Sequence variants of a minibinder against a phage tail protein

The starting design is an 81-residue minibinder that lays its first strand along a strand of a phage tail protein from the Vibrio harveyi group, with a long helix resting on the target alongside. All structures and binding effects described here come from computation, and none from measurement.

Target sequence: MRVMLCLGDFVFSPAKNTEYEKLSRRFKSGWQAQERMGQKPVKQLVSLPLETLTLSGTWFQATGVEALNTLRGMMTMPHTLTNNAGDNLGRWTIENVEENQDIILSDGEPMKVQFSIQLEEYS

Starting binder sequence: SNKIKYVYMEVEETVQFNKKKNSAKLTVVIKVGDKEAERIQELKMKAMDDEFFEKVLEMMEKNMKLAPKKAKEMLDEELNQ

Backbone model:
Amino acid sequence: MRVMLCLGDFVFSPAKNTEYEKLSRRFKSGWQAQERMGQKPVKQLVSLPLETLTLSGTWFQATGVEALNTLRGMMTMPHTLTNNAGDNLGRWTIENVEENQDIILSDGEPMKVQFSIQLEEYS
Amino acid sequence: SNKIKYVYMEVEETVQFNKKKNSAKLTVVIKVGDKEAERIQELKMKAMDDEFFEKVLEMMEKNMKLAPKKAKEMLDEELNQ
């Protein structure tokens, strides 16, 4: 079974219809400079670098909705992130789960679910 | 009188997979204050197999080594005016 990424026990995989289409990795930090008359600015780091990871794509039918419900239930604690090579990428928290249902059938069930999941480095 | 200047710095690396083309598009965006730098790379292979994903990982890690250096250069330019 091809595994793209594991977050704890949750598997992102085409074989489980839980693949992602886009991965974004982001670092943020802030600096301030105190400007001084006739002198070089003094620079200070005012926010520590924080790494975030966003996974997004399209899932289908009730399986996609159930997968998002599982991920929402995982938002209460950090989980080990493991890549497809089996490397441990540390522990990460799920900070945001977005769900947009698209193409809703006459019985109210969606055919497409667009998702975005934001992870933040914990340790 | 002293003034404080805050300069926001962000590095974002994005990978977008295209299953129909067996390809990945890697985009690195560096923002420092009002300035932005961008680099786009593409990888296309015969299949999206383990070798494909290993190459994508290599490209991502290389970008993550180089992008902070570029961001630091842009930060120094912004703060030194």

The binder's odd-numbered residues from Lys3 to Phe17 form an antiparallel ladder of backbone hydrogen bonds with the target, from its Glu35 to its Glu21. The helix adds salt bridges and covers target Phe27 and Trp31. Each design makes replacements in the best binder so far, called the parent sequence, and is compared with it.

The first replacement, p.Tyr8Glu, removes a ring that lies against target Lys28. Predicted affinity rises, and Glu8 enters the parent sequence. The glutamate only grazes target Ser29, so direct contacts do not explain the gain, though a negative charge may suit the nearby lysine.

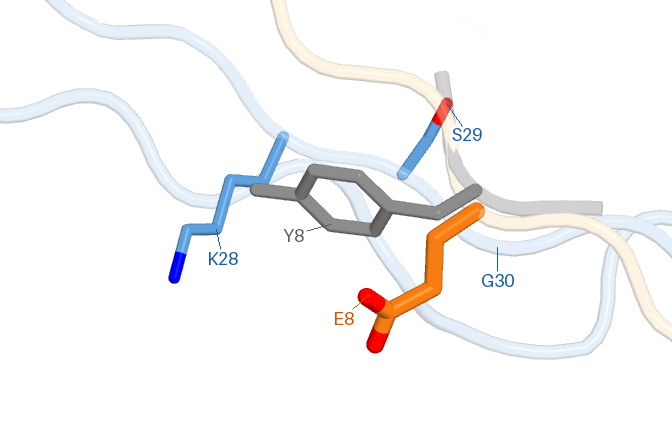
The p.Tyr8Glu site with target Lys28, Ser29 and Gly30, showing the old side chain in gray, the new in orange and target residues in blue. These views use one predicted model apiece and draw its polar contacts as dashes; the description keeps to bonds found in a majority of the models.

In p.Glu13Tyr, the original residue shares a backbone hydrogen bond with target Arg25. This design is inferior by the score and is set aside. Tyr13 loses that bond and merely brushes target residues 23 to 25, which suggests locally looser strand pairing.

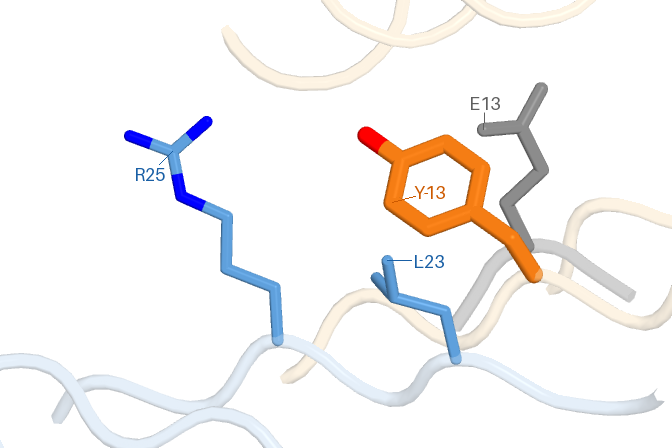
The p.Glu13Tyr site with target Leu23 and Arg25, the old binder overlaid on the new pose.

Two helix replacements come together in p.Leu57Asp and p.Lys72Met. The leucine touches target Asn83, while the lysine sits near another positive charge, target Lys43. The modelled interface improves greatly, and both are carried forward. Asp57 still touches target Asn83 and adds hydrogen bonds to the backbone of target Asn84 and Ala85, while binder Asp50 gains bonds to target Arg2 and Asn84. Met72 trades a likely repulsion for nonpolar contact with target Trp31. Either replacement could supply the gain, and their shares cannot be separated here.

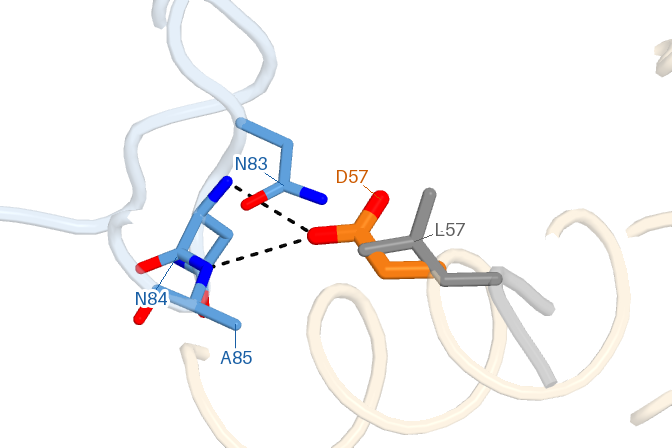
The p.Leu57Asp site with target Asn83, Asn84 and Ala85.

The next design combines p.Val7Leu and p.Phe17Arg. Val7 pairs with the backbone of target Trp31, and Phe17 rests against target Met4, Tyr20 and Glu21. The combination is predicted to weaken binding and is dropped. Both positions keep their backbone pairing, but Arg17 gives up the ring's packing for a hydrogen bond to the backbone of target Tyr20. Lost hydrophobic contact is a plausible cause, although Leu7 may contribute.

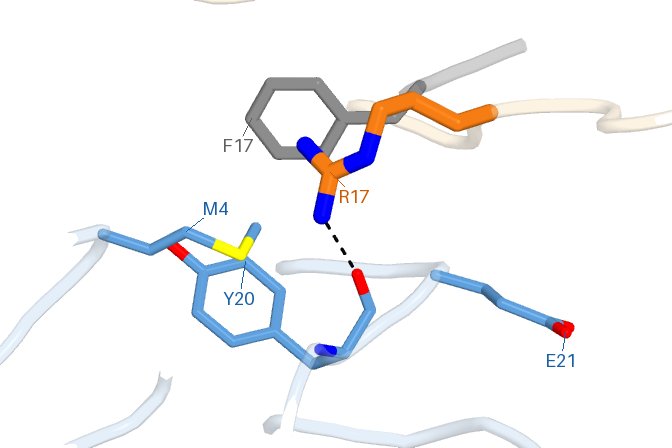
The p.Phe17Arg site with target Met4, Tyr20 and Glu21.

With p.Asp57Arg and p.Glu61Ser, the helix exchanges the aspartate bonded to the target's Asn84–Ala85 loop and a glutamate close to target Asp87. Predicted affinity falls, so the parent sequence stands. Arg57 touches target Asn83 and Ala85 and bonds to Asn84, while Ser61 has no lasting partner. Losing the aspartate's bonds to the loop backbone may outweigh any relief of repulsion at position 61.

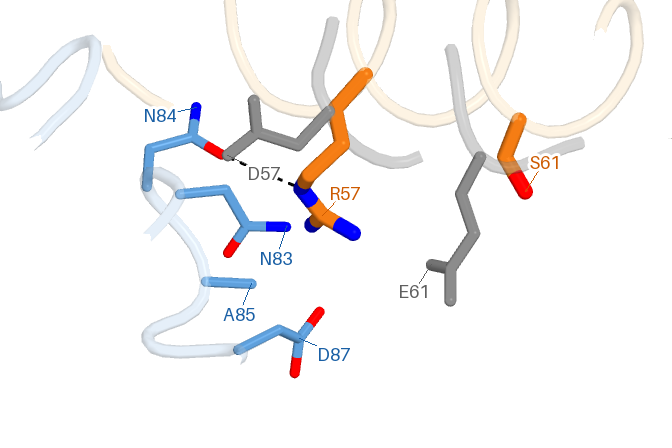
The p.Asp57Arg and p.Glu61Ser sites with target Asn83, Asn84, Ala85 and Asp87.

On its own, p.Asp57Tyr puts an aromatic ring in place of the same loop-bonded carboxylate. It is predicted to be strongly deleterious and is not kept. Tyr57 makes no stable contact with the target, and binder Phe53 loses its contact with target Arg2. The loop appears to prefer a compact hydrogen-bond acceptor.

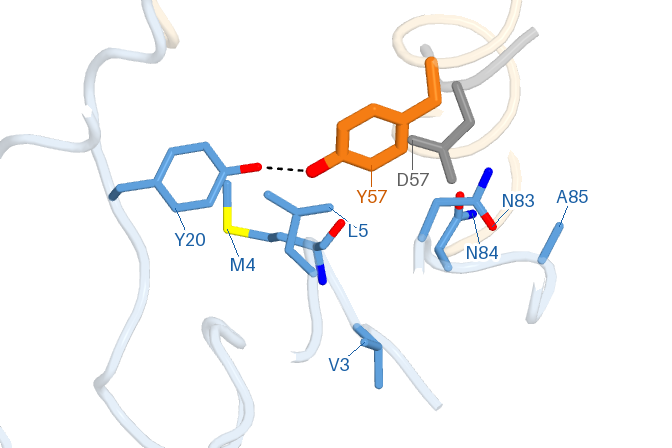
The p.Asp57Tyr site with surrounding target residues, including Met4, Tyr20, Asn83, Asn84 and Ala85.

Binder Asp50, altered by p.Asp50Tyr, hydrogen-bonds to target Asn84 and the backbone of target Arg2. The modelled interface deteriorates, and the aspartate stays. Tyr50 leans on target Asn84 and makes a backbone-mediated bond with it, but the bond to Arg2 is gone, as is one from binder Asp57 to the loop. The ring probably disturbs a polar network shared by the two aspartates.

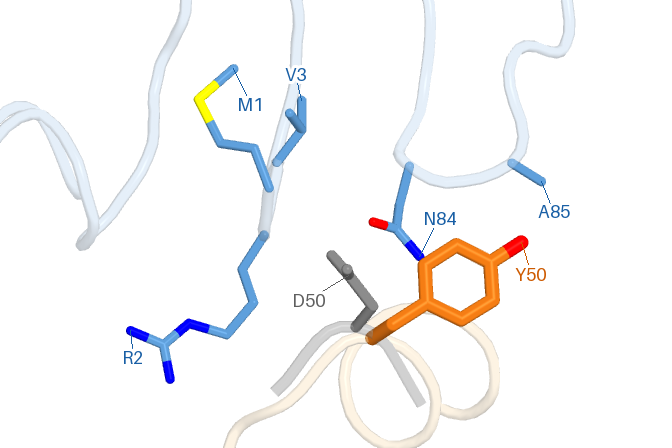
The p.Asp50Tyr site with target Met1, Arg2, Val3, Asn84 and Ala85.

Back on the strand, p.Val7Leu and p.Val15Ile enlarge two valines that pair with target Trp31 and Leu23, respectively. By the score the design is inferior, and neither is retained. The pairing survives and Ile15 adds packing against target Leu23, yet distant binder Asp50 loses its bonds to target Arg2 and Asn84. The local contacts offer no clear explanation.

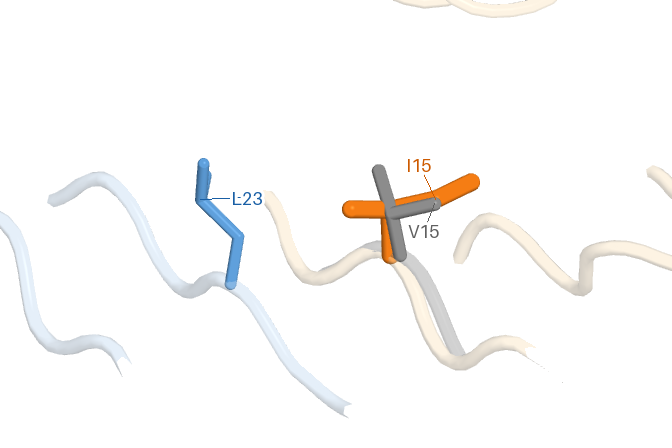
The p.Val15Ile site with target Leu23.

The replacement p.Glu10Asp shortens a side chain that lies against target Arg26 and Lys28 and forms a salt bridge with the arginine. It is predicted to strengthen binding and joins the parent sequence. Asp10 keeps the salt bridge and the lysine contact without gaining a partner. A shorter side chain may give up less freedom in making the same charge pair.

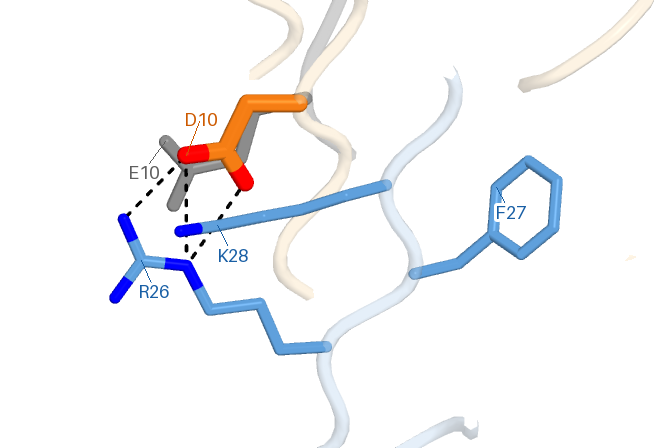
The p.Glu10Asp site with target Arg26, Phe27 and Lys28.

In p.Phe17His, a smaller, more polar ring replaces the one against target Met4, Tyr20 and Glu21. Predicted affinity falls, and Phe17 remains. His17 keeps the backbone bond to target Glu21 but packs only against Met4 and Tyr20, consistent with a patch that favors a fully hydrophobic ring.

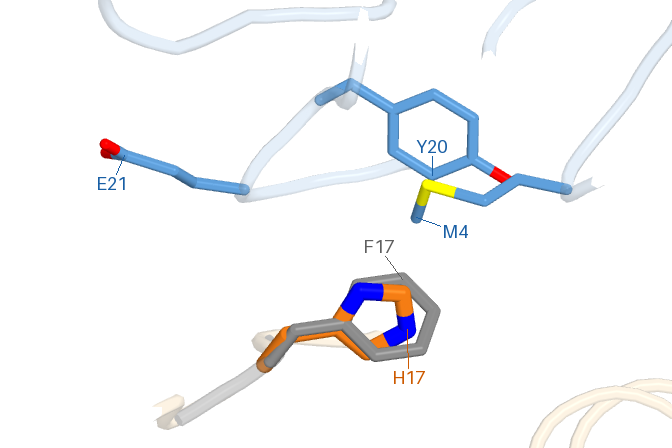
The p.Phe17His site with target Met4, Tyr20 and Glu21.

Another design joins p.Glu13His, at the residue paired with target Arg25, to p.Met72Phe, at a residue touching target Trp31. Together they are predicted to be deleterious and are discarded. Both new residues preserve those contacts, but binder Val11 no longer packs against target Phe27, and binder Asp50 and Asp57 lose bonds to the target loop. The rings may shift the fit, though neither can be singled out.

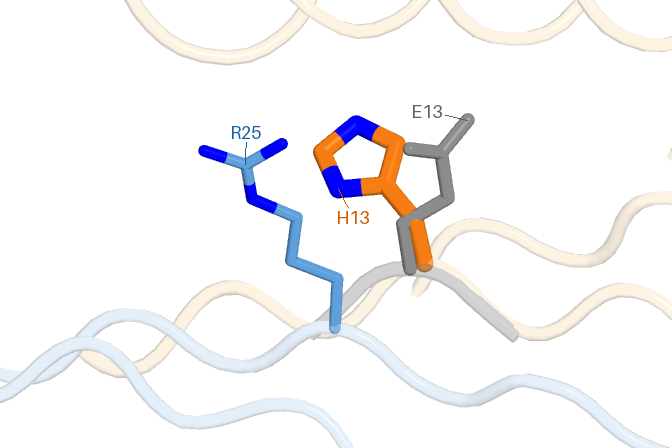
The p.Glu13His site with target Arg25.

Next, p.Met9Phe changes a residue that pairs with target Ser29 and touches target Trp31. The result is inferior by the score, leaving Met9 in place. Phe9 packs more widely, against target Phe27, Ser29 and Trp31, while binder Asp50 and Asp57 lose bonds to the backbone of target Arg2 and Ala85, respectively. Making room for the ring may cost the helix its best position.

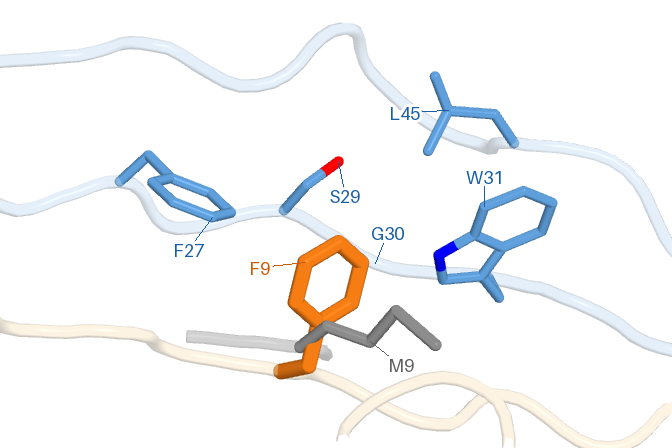
The p.Met9Phe site with target Phe27, Ser29, Gly30, Trp31 and Leu45.

The pair p.Glu61Phe and p.Asp76Glu alters a glutamate that now has no persistent target contact and an aspartate that forms a salt bridge with target Lys43. The modelled interface deteriorates, so both are left behind. Phe61 finds no steady partner, Glu76 keeps the bridge, and binder Met9 loses its packing against target Trp31. The added bulk seems to buy nothing, but the cause is uncertain.

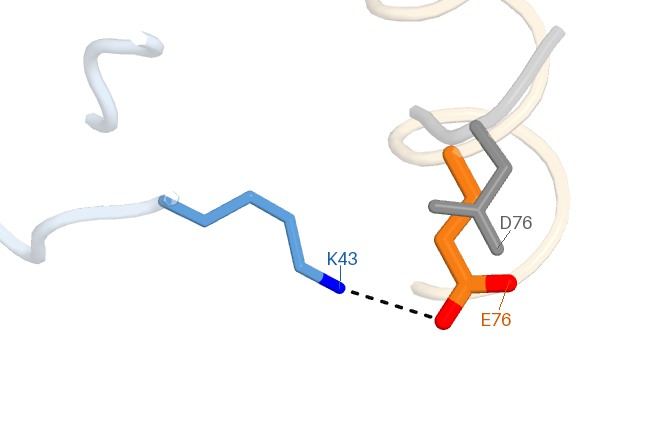
The p.Asp76Glu site with target Lys43.

In p.Val15Thr with p.Asp57Ala, the valine pairs with target Leu23 and the aspartate bonds to target Asn84 and Ala85. Predicted affinity falls sharply, and the parent sequence is unchanged. Thr15 maintains the pairing, whereas Ala57 touches only target Asn83. The missing carboxylate is the likelier cause, given the other variants at 57, although the threonine is not tested alone.

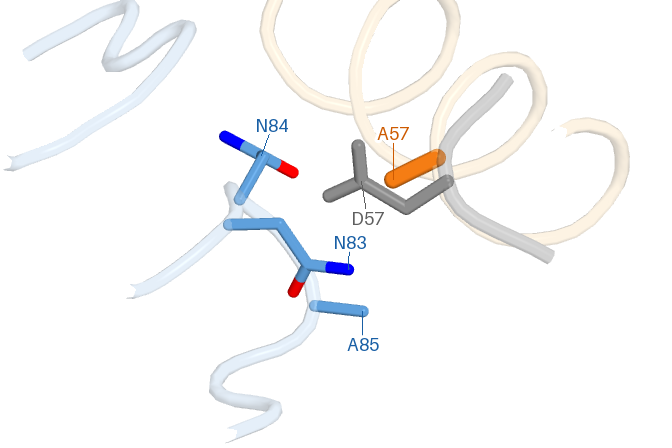
The p.Asp57Ala site with target Asn83, Asn84 and Ala85.

The replacement p.Asp57Glu keeps the charge of the loop-bonded residue and lengthens it by one methylene. This is predicted to weaken binding greatly, and Asp57 is retained. Glu57 touches target Asn83 but makes neither bond to the loop backbone. Charge alone therefore seems insufficient without the reach that positions the carboxylate.

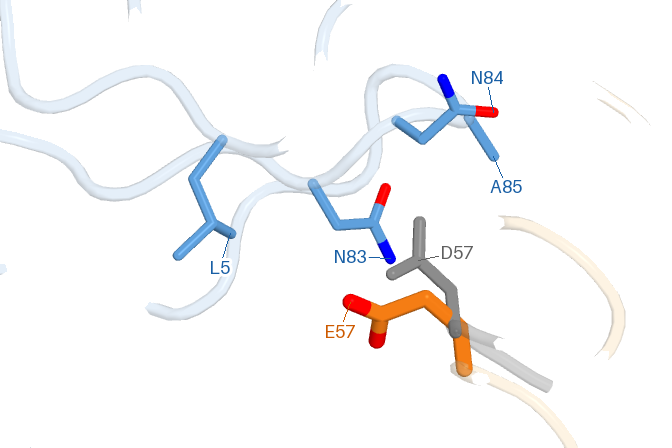
The p.Asp57Glu site with target Leu5, Asn83, Asn84 and Ala85.

With p.Phe17Asn, a small amide replaces the ring covering target Met4, Tyr20 and Glu21. The design is far inferior by the score and is not adopted. No reliable bound arrangement emerges, so its contacts cannot be described. Together with the arginine and histidine variants, this suggests that Phe17 anchors the end of the strand.

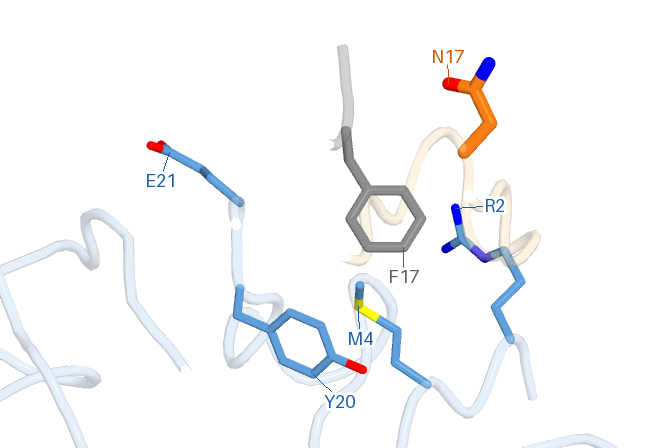
The p.Phe17Asn variant overlaid on the parent's pose, with target Arg2, Met4, Tyr20 and Glu21.

In p.Met9Leu, a branched side chain replaces the methionine that pairs with target Ser29 and touches target Trp31. The change is predicted to be about neutral, and the parent sequence keeps Met9. Leu9 makes the same contacts, probably because it is similar in size and hydrophobicity.

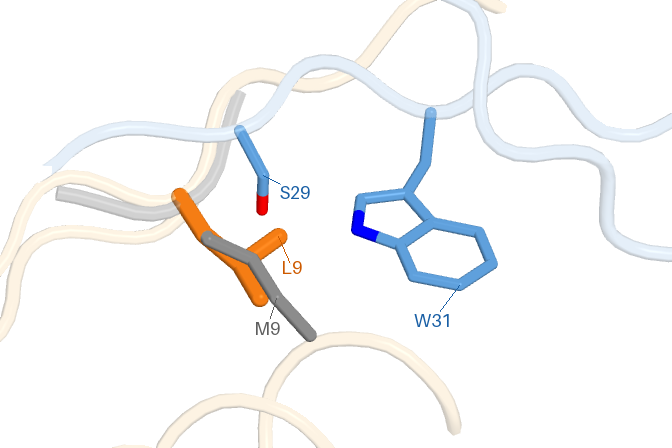
The p.Met9Leu site with target Ser29 and Trp31.

The best design overall carries p.Tyr8Glu, p.Glu10Asp, p.Leu57Asp and p.Lys72Met. It is far superior to the start by the score, and its interface is predicted with confidence.

Final binder sequence: SNKIKYVEMDVEETVQFNKKKNSAKLTVVIKVGDKEAERIQELKMKAMDDEFFEKVDEMMEKNMKLAPKKAMEMLDEELNQ

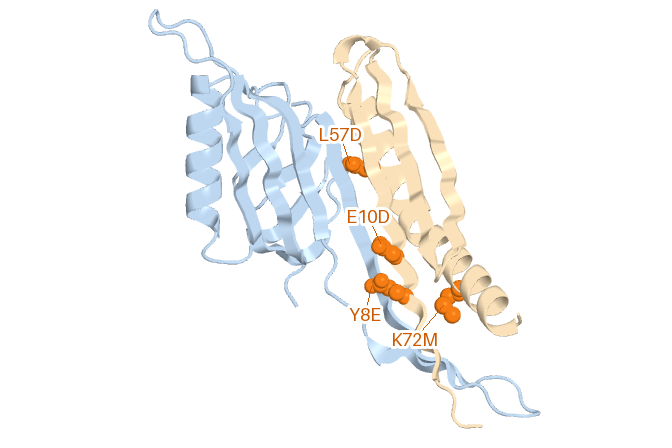
The whole final complex, with the target in pale blue, the binder in pale orange and side chains that differ from the start as orange spheres.

Against this target, the predictions favor an unbroken backbone ladder from binder position 3 to 17, ending in a phenylalanine against target Met4 and Tyr20. Along that strand, they prefer glutamate to tyrosine at 8 and 13, aspartate at 10 beside target Arg26, and methionine or leucine at 9 against target Trp31. On the helix, the clearest preference is aspartate at 57, bonded to the backbone of target Asn84 and Ala85 and supported by binder Asp50. The favored design also places Met72 against target Trp31 and Asp76 beside target Lys43, though neither position is varied alone.

The predictions disfavor shorter, longer or bulkier side chains at 57, polar ones at 17, and the aromatic rings tried at 9, 13 and 50. Extra local packing is no guarantee of improvement when hydrogen bonds elsewhere in the interface are lost.